The starting design is a 66-residue helical minibinder that sits against a heat-shock protein from Prevotellaceae, possibly a single domain of it. None of these binders has been made or assayed, so all structures and binding effects are predictions.

Target sequence: MEAFKLVNFKNEYNTNMPIVRSIEGSECEAVCRSLFRSWHVNTLEEFFEKEEQEFVLLDDINAEDEDFDWNKVFNSIGIPVPNEVFINFERFNSIDVFLFKDFCKYFDDIWYPAADDIEVFDASFNWIVSVKHYGAVHYAKI

Starting binder: GLAELMMIASNYKKSPEKALDVSPENMAALKRLSGSDDPEELIAFIEIISDSNREELRDLVAELEQ

A model of the two together, with the target as the first chain:
């Protein structure tokens, strides 16, 4: 994620943003290829086209709402809550990994409602949740 | 640049009535990028950037800093 988010977090909480790890470089390319293989796409453009055309909107959920709750998202999708989540903020250039509990607790510090179009997934590569900068939540699973 | 606009837009989305209640650094960036000191023009600029994603904000910053 952008360094200014880490600075803002440190200033507010007097502790580091609880990122488990950041996946970068060739390791990030390998994760991206594995995800794309599972989702039968070959390129970023094909991936985002599939997201735009095939992902399902969660009508009654918006990430900008005060009562937004990731547990309700997973309940609505019908998949068990993950232990860790992988976050793509932009074009899979890097992936940040959080424990699910920390991601939920600090979501307001991780996702900025005016700028962040993000994808959330995990090591299973079996599901993806996208959150648009205007708060719309879409998903797909295999 | 981009960081200040993301923080300004996030502040607006969370508290629209306090759109200009931002840090001195963010206010300086807002005035520089909008080219204005007029509160009504600053708020109009904030409304534009609040509808933008990261790539659109990056493109806007690049255009305005030319």
């Amino acid at each position: 994620m952008e360094a200014f988010k880490l600075v803002n977090f440190k200033n507010e909480y007097n502790t580091n943003m609880p990122i488990v790890r950041s996946i970068e470089g060739s390791e990030c390319e390998a994760v991206c290829r594995s995800l794309f293989r599972s989702w039968h796409v070959n390129t970023l453009e094909e991936f985002f086209e599939k997201e735009e055309q095939e992902f399902v909107l969660l009508d009654d959920i918006n990430a900008e709402d005060e009562d937004f709750d990731w547990n309700k998202v997973f309940n609505s999708i019908g998949i068990p809550v993950p232990n860790e989540v992988f976050i793509n903020f932009e074009r899979f250039n890097s992936i940040d990994v959080f424990l699910f509990k920390d991601f939920c607790k600090y979501f307001d510090d991780i996702w900025y409602p005016a700028a962040d179009d993000i994808e959330v997934f995990d090591a299973s590569f079996n599901w993806i949740v996208s959150v648009k900068h205007y708060g719309a939540v879409h998903y797909a699973k295999i | 640049g981009l960081a200040e606009l993301m923080m300004i837009a996030s502040n607006y989305k969370k508290s629209p009535e306090k759109a200009l209640d931002v840090s001195p650094e963010n206010m300086a960036a807002l005035k520089r990028l909008s080219g204005s000191d007029d509160p009504e023009e600053l708020i109009a600029f904030i409304e534009i950037i609040s509808d933008s994603n990261r790539e659109e904000l990056r493109d806007l910053v690049a255009e305005l800093e030319q």

In the binder's first helix, A3, M6 and M7 gather around target F4, while S10 and K13 rest on target P113. Further along, binder D51 and N53 meet target H133. From helix 4, R54 forms salt bridges with target E2 and D116, and R58 with target E90.

## Trial 1: A3V, S52D and R54S

What happens when A3V, S52D and R54S are made together?

The combination is predicted to be strongly deleterious, and no reliable binding pose emerges. Serine cannot reproduce the salt bridges of binder R54, and D52 brings negative charge toward an acidic surface. Either could matter, as could the bulkier V3 beside target F4.

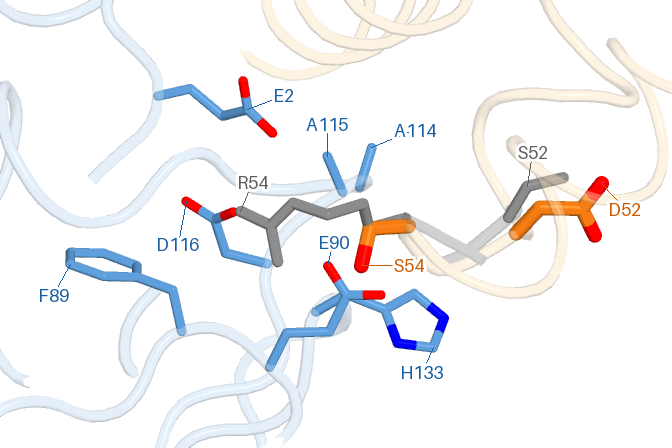
R54S and S52D near target E2, D116 and H133, with old side chains gray, new ones orange and target residues blue. The close-ups each come from a single predicted structure, whose polar contacts are dashed; only those that persist from model to model count as bonds in the text.

## Trial 2: M7F, K13R and D51Y

How does the starting design respond to M7F, K13R and D51Y?

This set is predicted to be strongly deleterious. Binder residue 7 leaves target F4 for N8, and binder N53 loses its hydrogen bond to target D117. R13 and Y51 keep their predecessors' contacts, but no single substitution can be blamed.

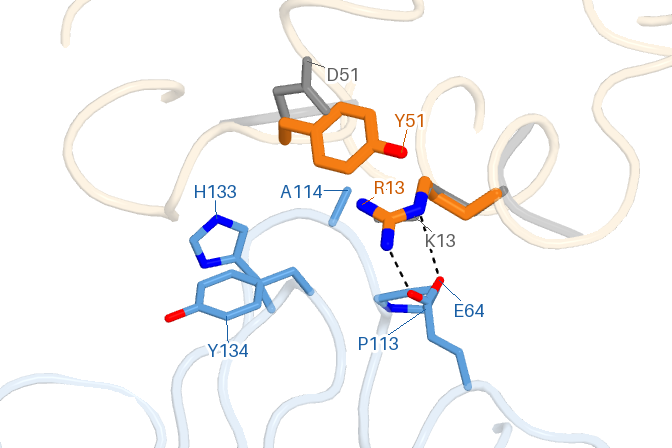
K13R and D51Y with target E64, P113 and H133.

## Trial 3: M6V, D51N and S52W

What follows from combining M6V, D51N and S52W?

The predicted effect is strongly deleterious, and the binder cannot be placed with confidence. Valine shortens a side chain that touched target E2, F4 and A115, while tryptophan may crowd the binder loop near target A114 and H133.

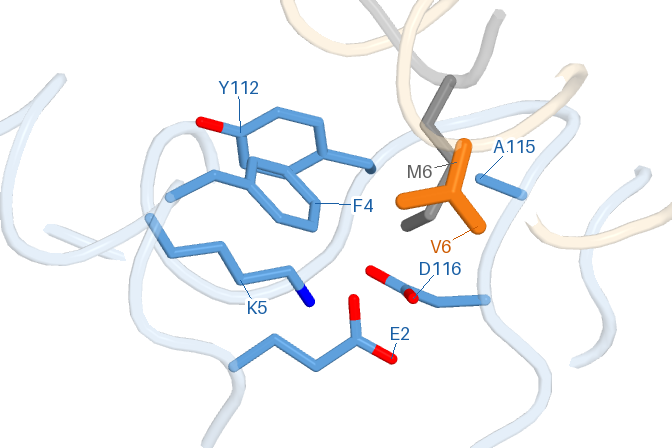
M6V among target E2, F4 and A115.

## Trial 4: R54E

What does reversing a charge with R54E do?

It is predicted to be strongly deleterious, leaving no dependable pose. The arginine paired with target E2 and D116, and a glutamate would probably repel both.

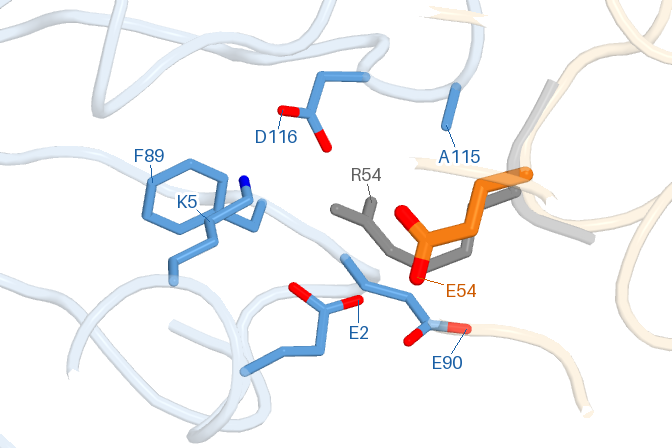
R54E overlaid on the baseline pose, near target E2, E90 and D116.

## Trial 5: M6V

How does M6V fare alone?

By itself, it is predicted to be deleterious. Valine still touches target F4 and A115 but no longer reaches E2, and binder R54 loses its hydrogen bond to the backbone of target F89. The setback is smaller than in trial 3, suggesting that D51N, S52W or both contributed there.

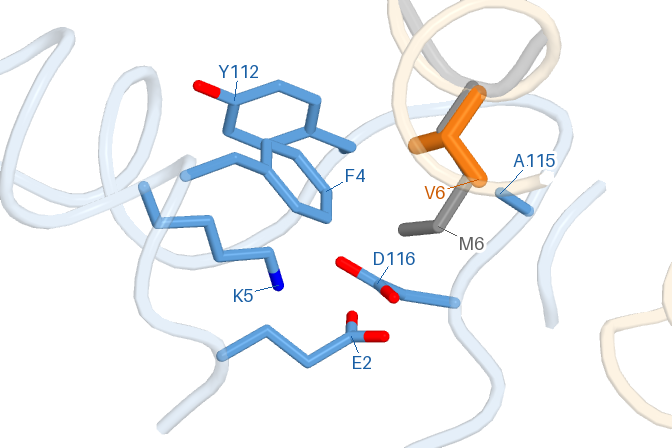
M6V beside target E2, F4 and A115.

## Trial 6: S52M

What comes of S52M, in the loop before helix 4?

This substitution is predicted to be beneficial, and it enters the baseline, the best design so far. Serine only grazed the target, whereas M52 makes a backbone-to-backbone hydrogen bond with target A115. Binder L57 also settles against A115, and binder K14 bonds to the backbone of target D108. Methionine may therefore act indirectly, by changing how the loop sits.

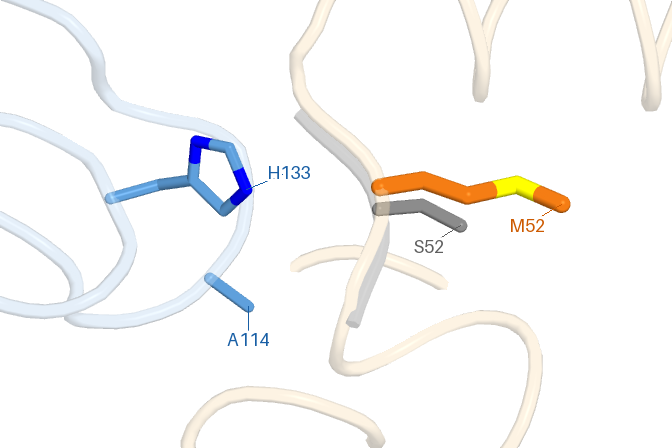
S52M near target A114 and H133.

## Trial 7: M6V, S10L and R54K

How do M6V, S10L and R54K compare with the new baseline?

Together they are predicted to be deleterious. L10 retains contact with target Y112 and P113, and K54 preserves both salt bridges. However, V6 now touches only target F4, residue 54 lets go of target F89, and the new hydrogen bonds from binder K14 and M52 disappear.

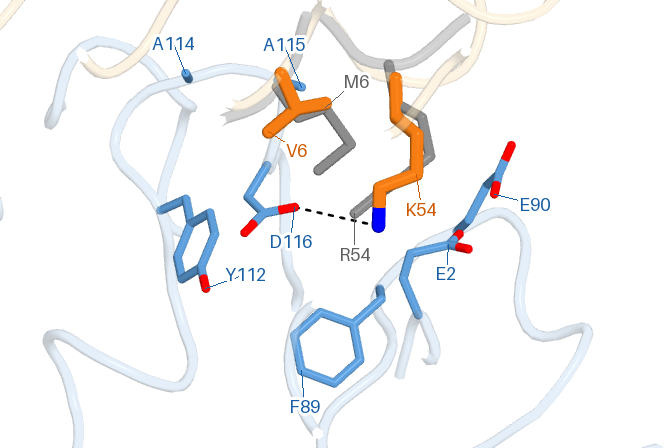
R54K and M6V with target E2, F89, A115 and D116.

## Trial 8: S10K

What is the effect of S10K in helix 1?

S10K is predicted to be beneficial and joins S52M in the baseline. Like serine, lysine lies against target Y112 and P113, but it also reaches target D108, forming a salt bridge and a hydrogen bond to its backbone. Binder K14 switches from that backbone to a salt bridge with D108. A long, positively tipped side chain seems well matched to this acidic edge.

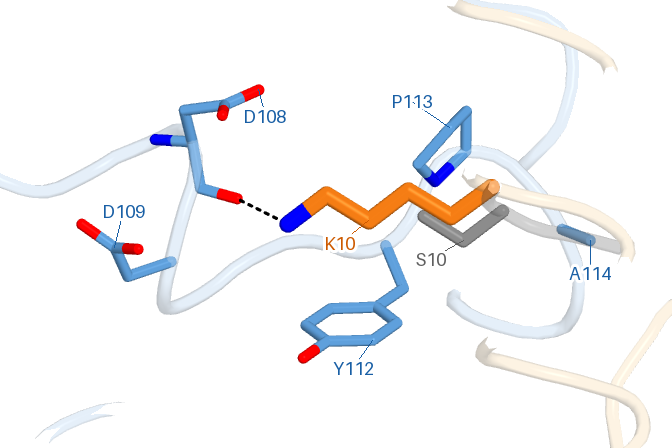
S10K with target D108, Y112 and P113.

## Trial 9: M52T

Does M52T help or hurt?

The change is predicted to be deleterious. Threonine loses the backbone hydrogen bond to target A115, and neighboring binder D51 loses its bond to target H133. A side chain that branches close to the backbone may favor a different loop shape.

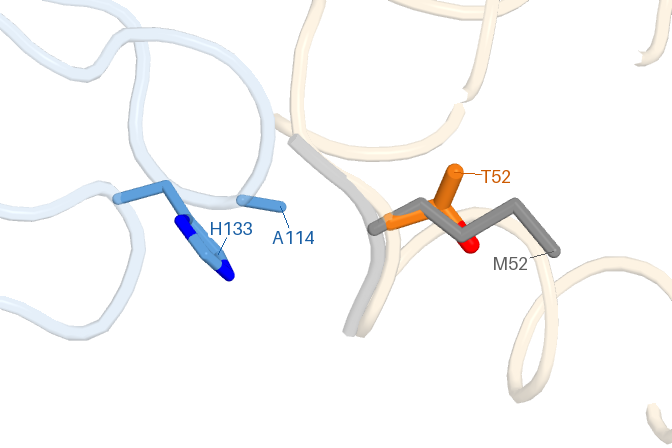
M52T near target A114 and H133.

## Trial 10: D21E, R54M and R58K

What results from D21E, R54M and R58K together?

The trio is predicted to be beneficial, and all are carried forward. M54 gives up the salt bridges to target E2 and D116 but keeps its packing against target E90 and A115 and its backbone bond to A115. K58 still pairs with target E90, and residue 21 has no persistent target contact before or after.

Removing a positive charge near target K5 may help, though none of the substitutions is isolated. The contacts explain the gain poorly, since binder K13 trades its salt bridge for a hydrogen bond to target H133, and binder M52 loses its backbone bond.

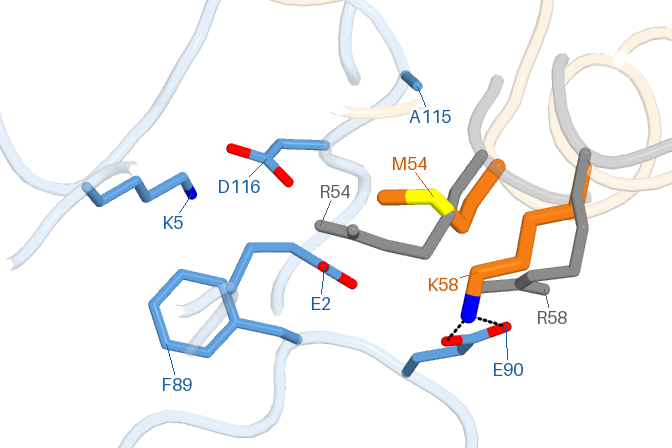
R54M and R58K among target K5, E90, A115 and D116.

## Trial 11: N53F

How does the binder's loop respond to N53F?

Phenylalanine here is predicted to be deleterious. It presses against target A115, D116, D117 and H133, a patch the baseline's asparagine only brushes. Yet the binder shifts, separating its M7 from target F4 and breaking the salt bridge between its K10 and target D108. The local gain apparently costs more elsewhere.

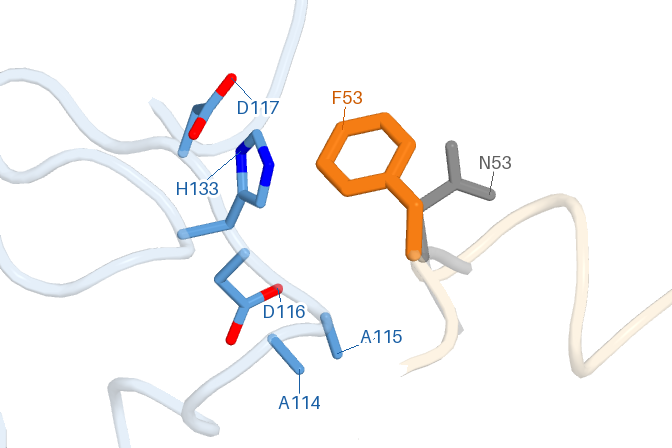
N53F near target D116, D117 and H133, with the old binder overlaid on the new pose.

## Trial 12: M6I

What does the hydrophobic swap M6I do?

It is predicted to be deleterious. Isoleucine keeps target F4 and Y112 and adds A115, while binder M54 loses contact with target E90. These changes offer no clear explanation, but the similar result with valine suggests that flexible, unbranched methionine fits better.

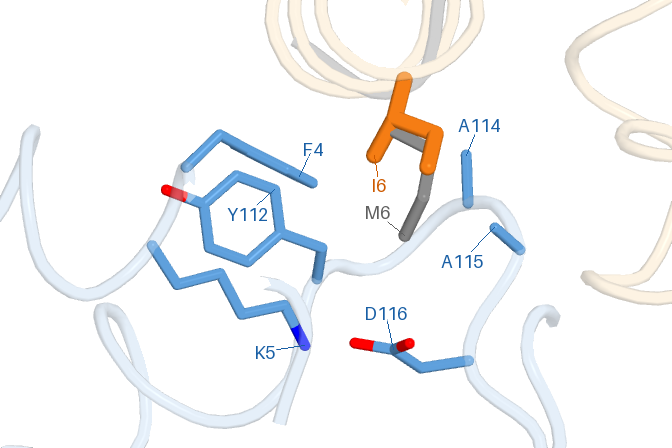
M6I among target F4, Y112 and A115.

## Trial 13: M7R

How does M7R affect the design?

A deleterious effect is predicted. Arginine lies against target F4 just as methionine does, so the contacts do not reveal why. Possibly a charge is costly beside this aromatic ring.

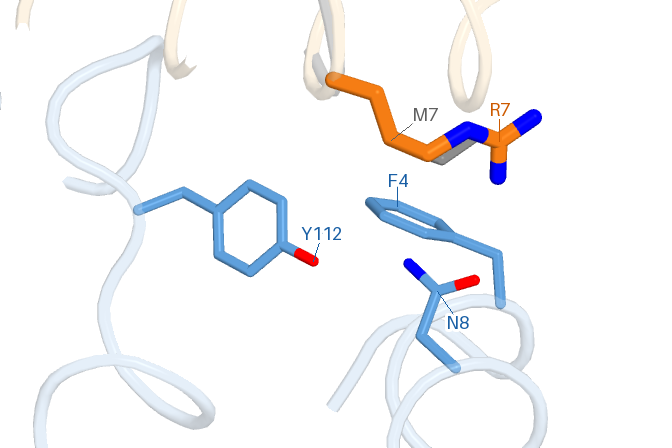
M7R with target F4, N8 and Y112.

## Trial 14: L57D

What happens with L57D in helix 4?

L57D is predicted to be strongly deleterious, and no convincing bound arrangement is found. Leucine covered the methyl group of target A115. Aspartate probably removes that nonpolar contact while putting negative charge near an acidic target loop.

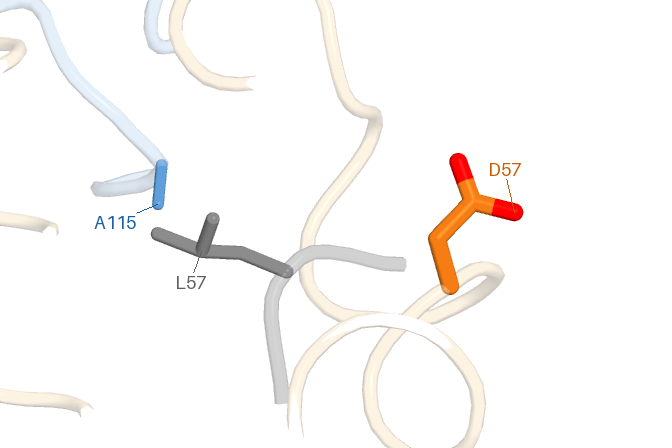
L57D overlaid on the baseline pose, beside target A115.

## Trial 15: L2H, K10L and K13V

How do L2H, K10L and K13V fare as a group?

They are predicted to be strongly deleterious. H2 gains a hydrogen bond to target E2, and L10 and V13 still touch target P113. However, both salt bridges to target D108 vanish, as do the replaced lysines' hydrogen bonds to the target backbone. Packing alone seems a poor substitute for these polar links, though the individual effects are unresolved.

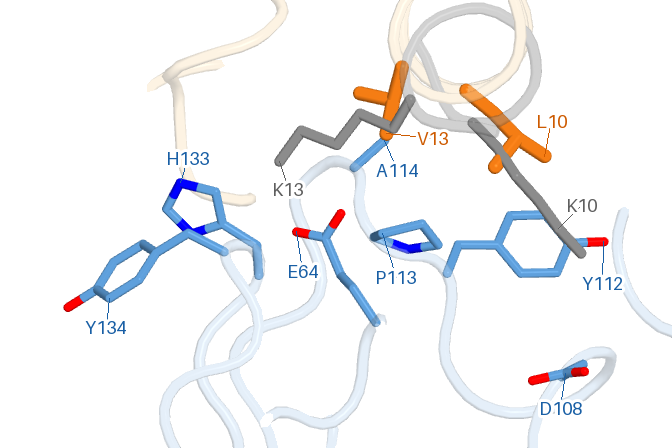
K10L and K13V with target D108, P113 and H133.

## Trial 16: A9F

What does enlarging a side chain with A9F do?

The result is predicted to be strongly deleterious, with no trustworthy pose. Alanine just skims target A114, so there may be too little room for a phenyl ring.

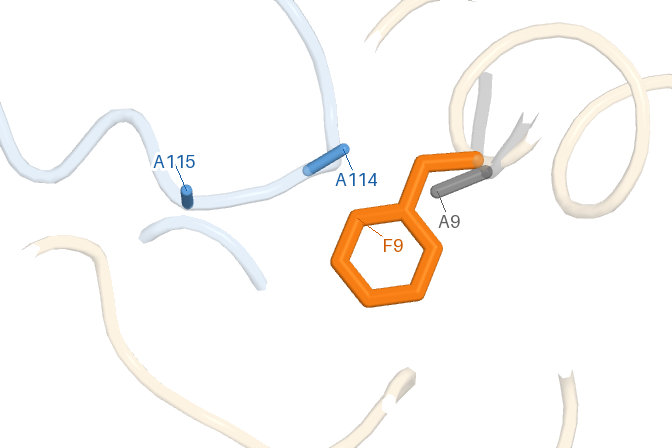
A9F overlaid on the baseline pose, near target A114 and A115.

## Trial 17: L2K

What is the effect of L2K, at the start of helix 1?

Lysine here is predicted to be strongly deleterious. Leucine makes only glancing contact with target E2, so a salt bridge might seem available. The variant has no well-defined pose, however, and the contacts leave the loss unexplained.

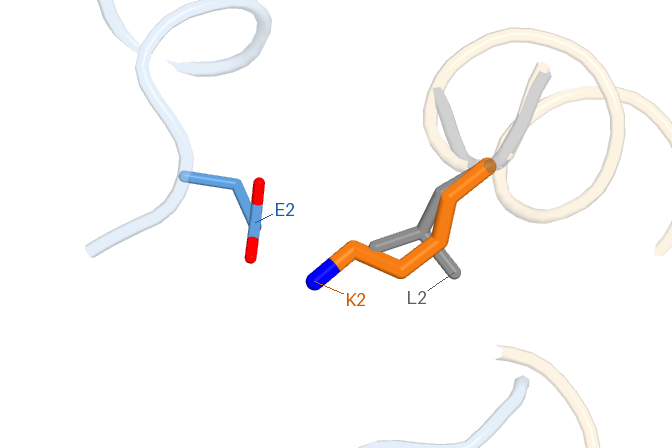
L2K overlaid on the baseline pose, near target E2.

## Trial 18: M7K

How does M7K compare with the baseline?

M7K is predicted to be deleterious. Lysine leaves target F4 and only skirts target N8 and Y112. Taken with M7R, this suggests that the position prefers methionine's nonpolar chain to a positive charge.

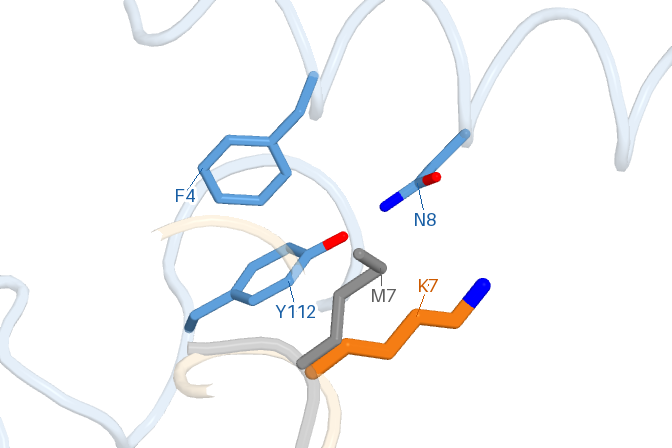
M7K with target F4, N8 and Y112.

## What this target wants

The best design carries S10K, D21E, S52M, R54M and R58K, and its predicted binding is far better than that of the starting design.

Final binder: GLAELMMIAKNYKKSPEKALEVSPENMAALKRLSGSDDPEELIAFIEIISDMNMEELKDLVAELEQ

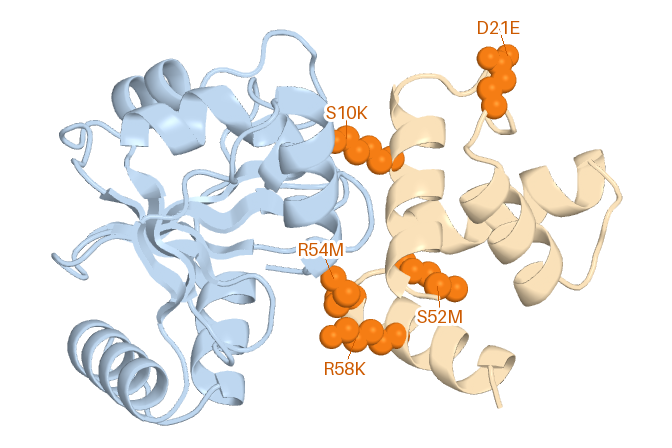
The final complex, with the target pale blue, the binder pale orange and side chains that differ from the start as orange spheres.

The predictions favor a nonpolar patch of binder A3, M6 and M7 around target F4, followed by lysines along the same helix. Binder K10 and K14 pair with target D108, while K13 bonds to the target backbone at P113 and H133. In helix 4, they favor hydrophobic M54 and L57 against target A115 and a positive residue 58 facing target E90, although M54 and K58 appear only as part of a combined change. Backbone hydrogen bonds tie binder residues 51 and 54 to target H133 and A115, and methionine is preferred to serine or threonine at binder position 52.

On the binder, the predictions argue against valine or isoleucine at 6, positive charge at 7, lysine at 2, phenylalanine at 9 or 53, and acidic side chains at 54 or 57.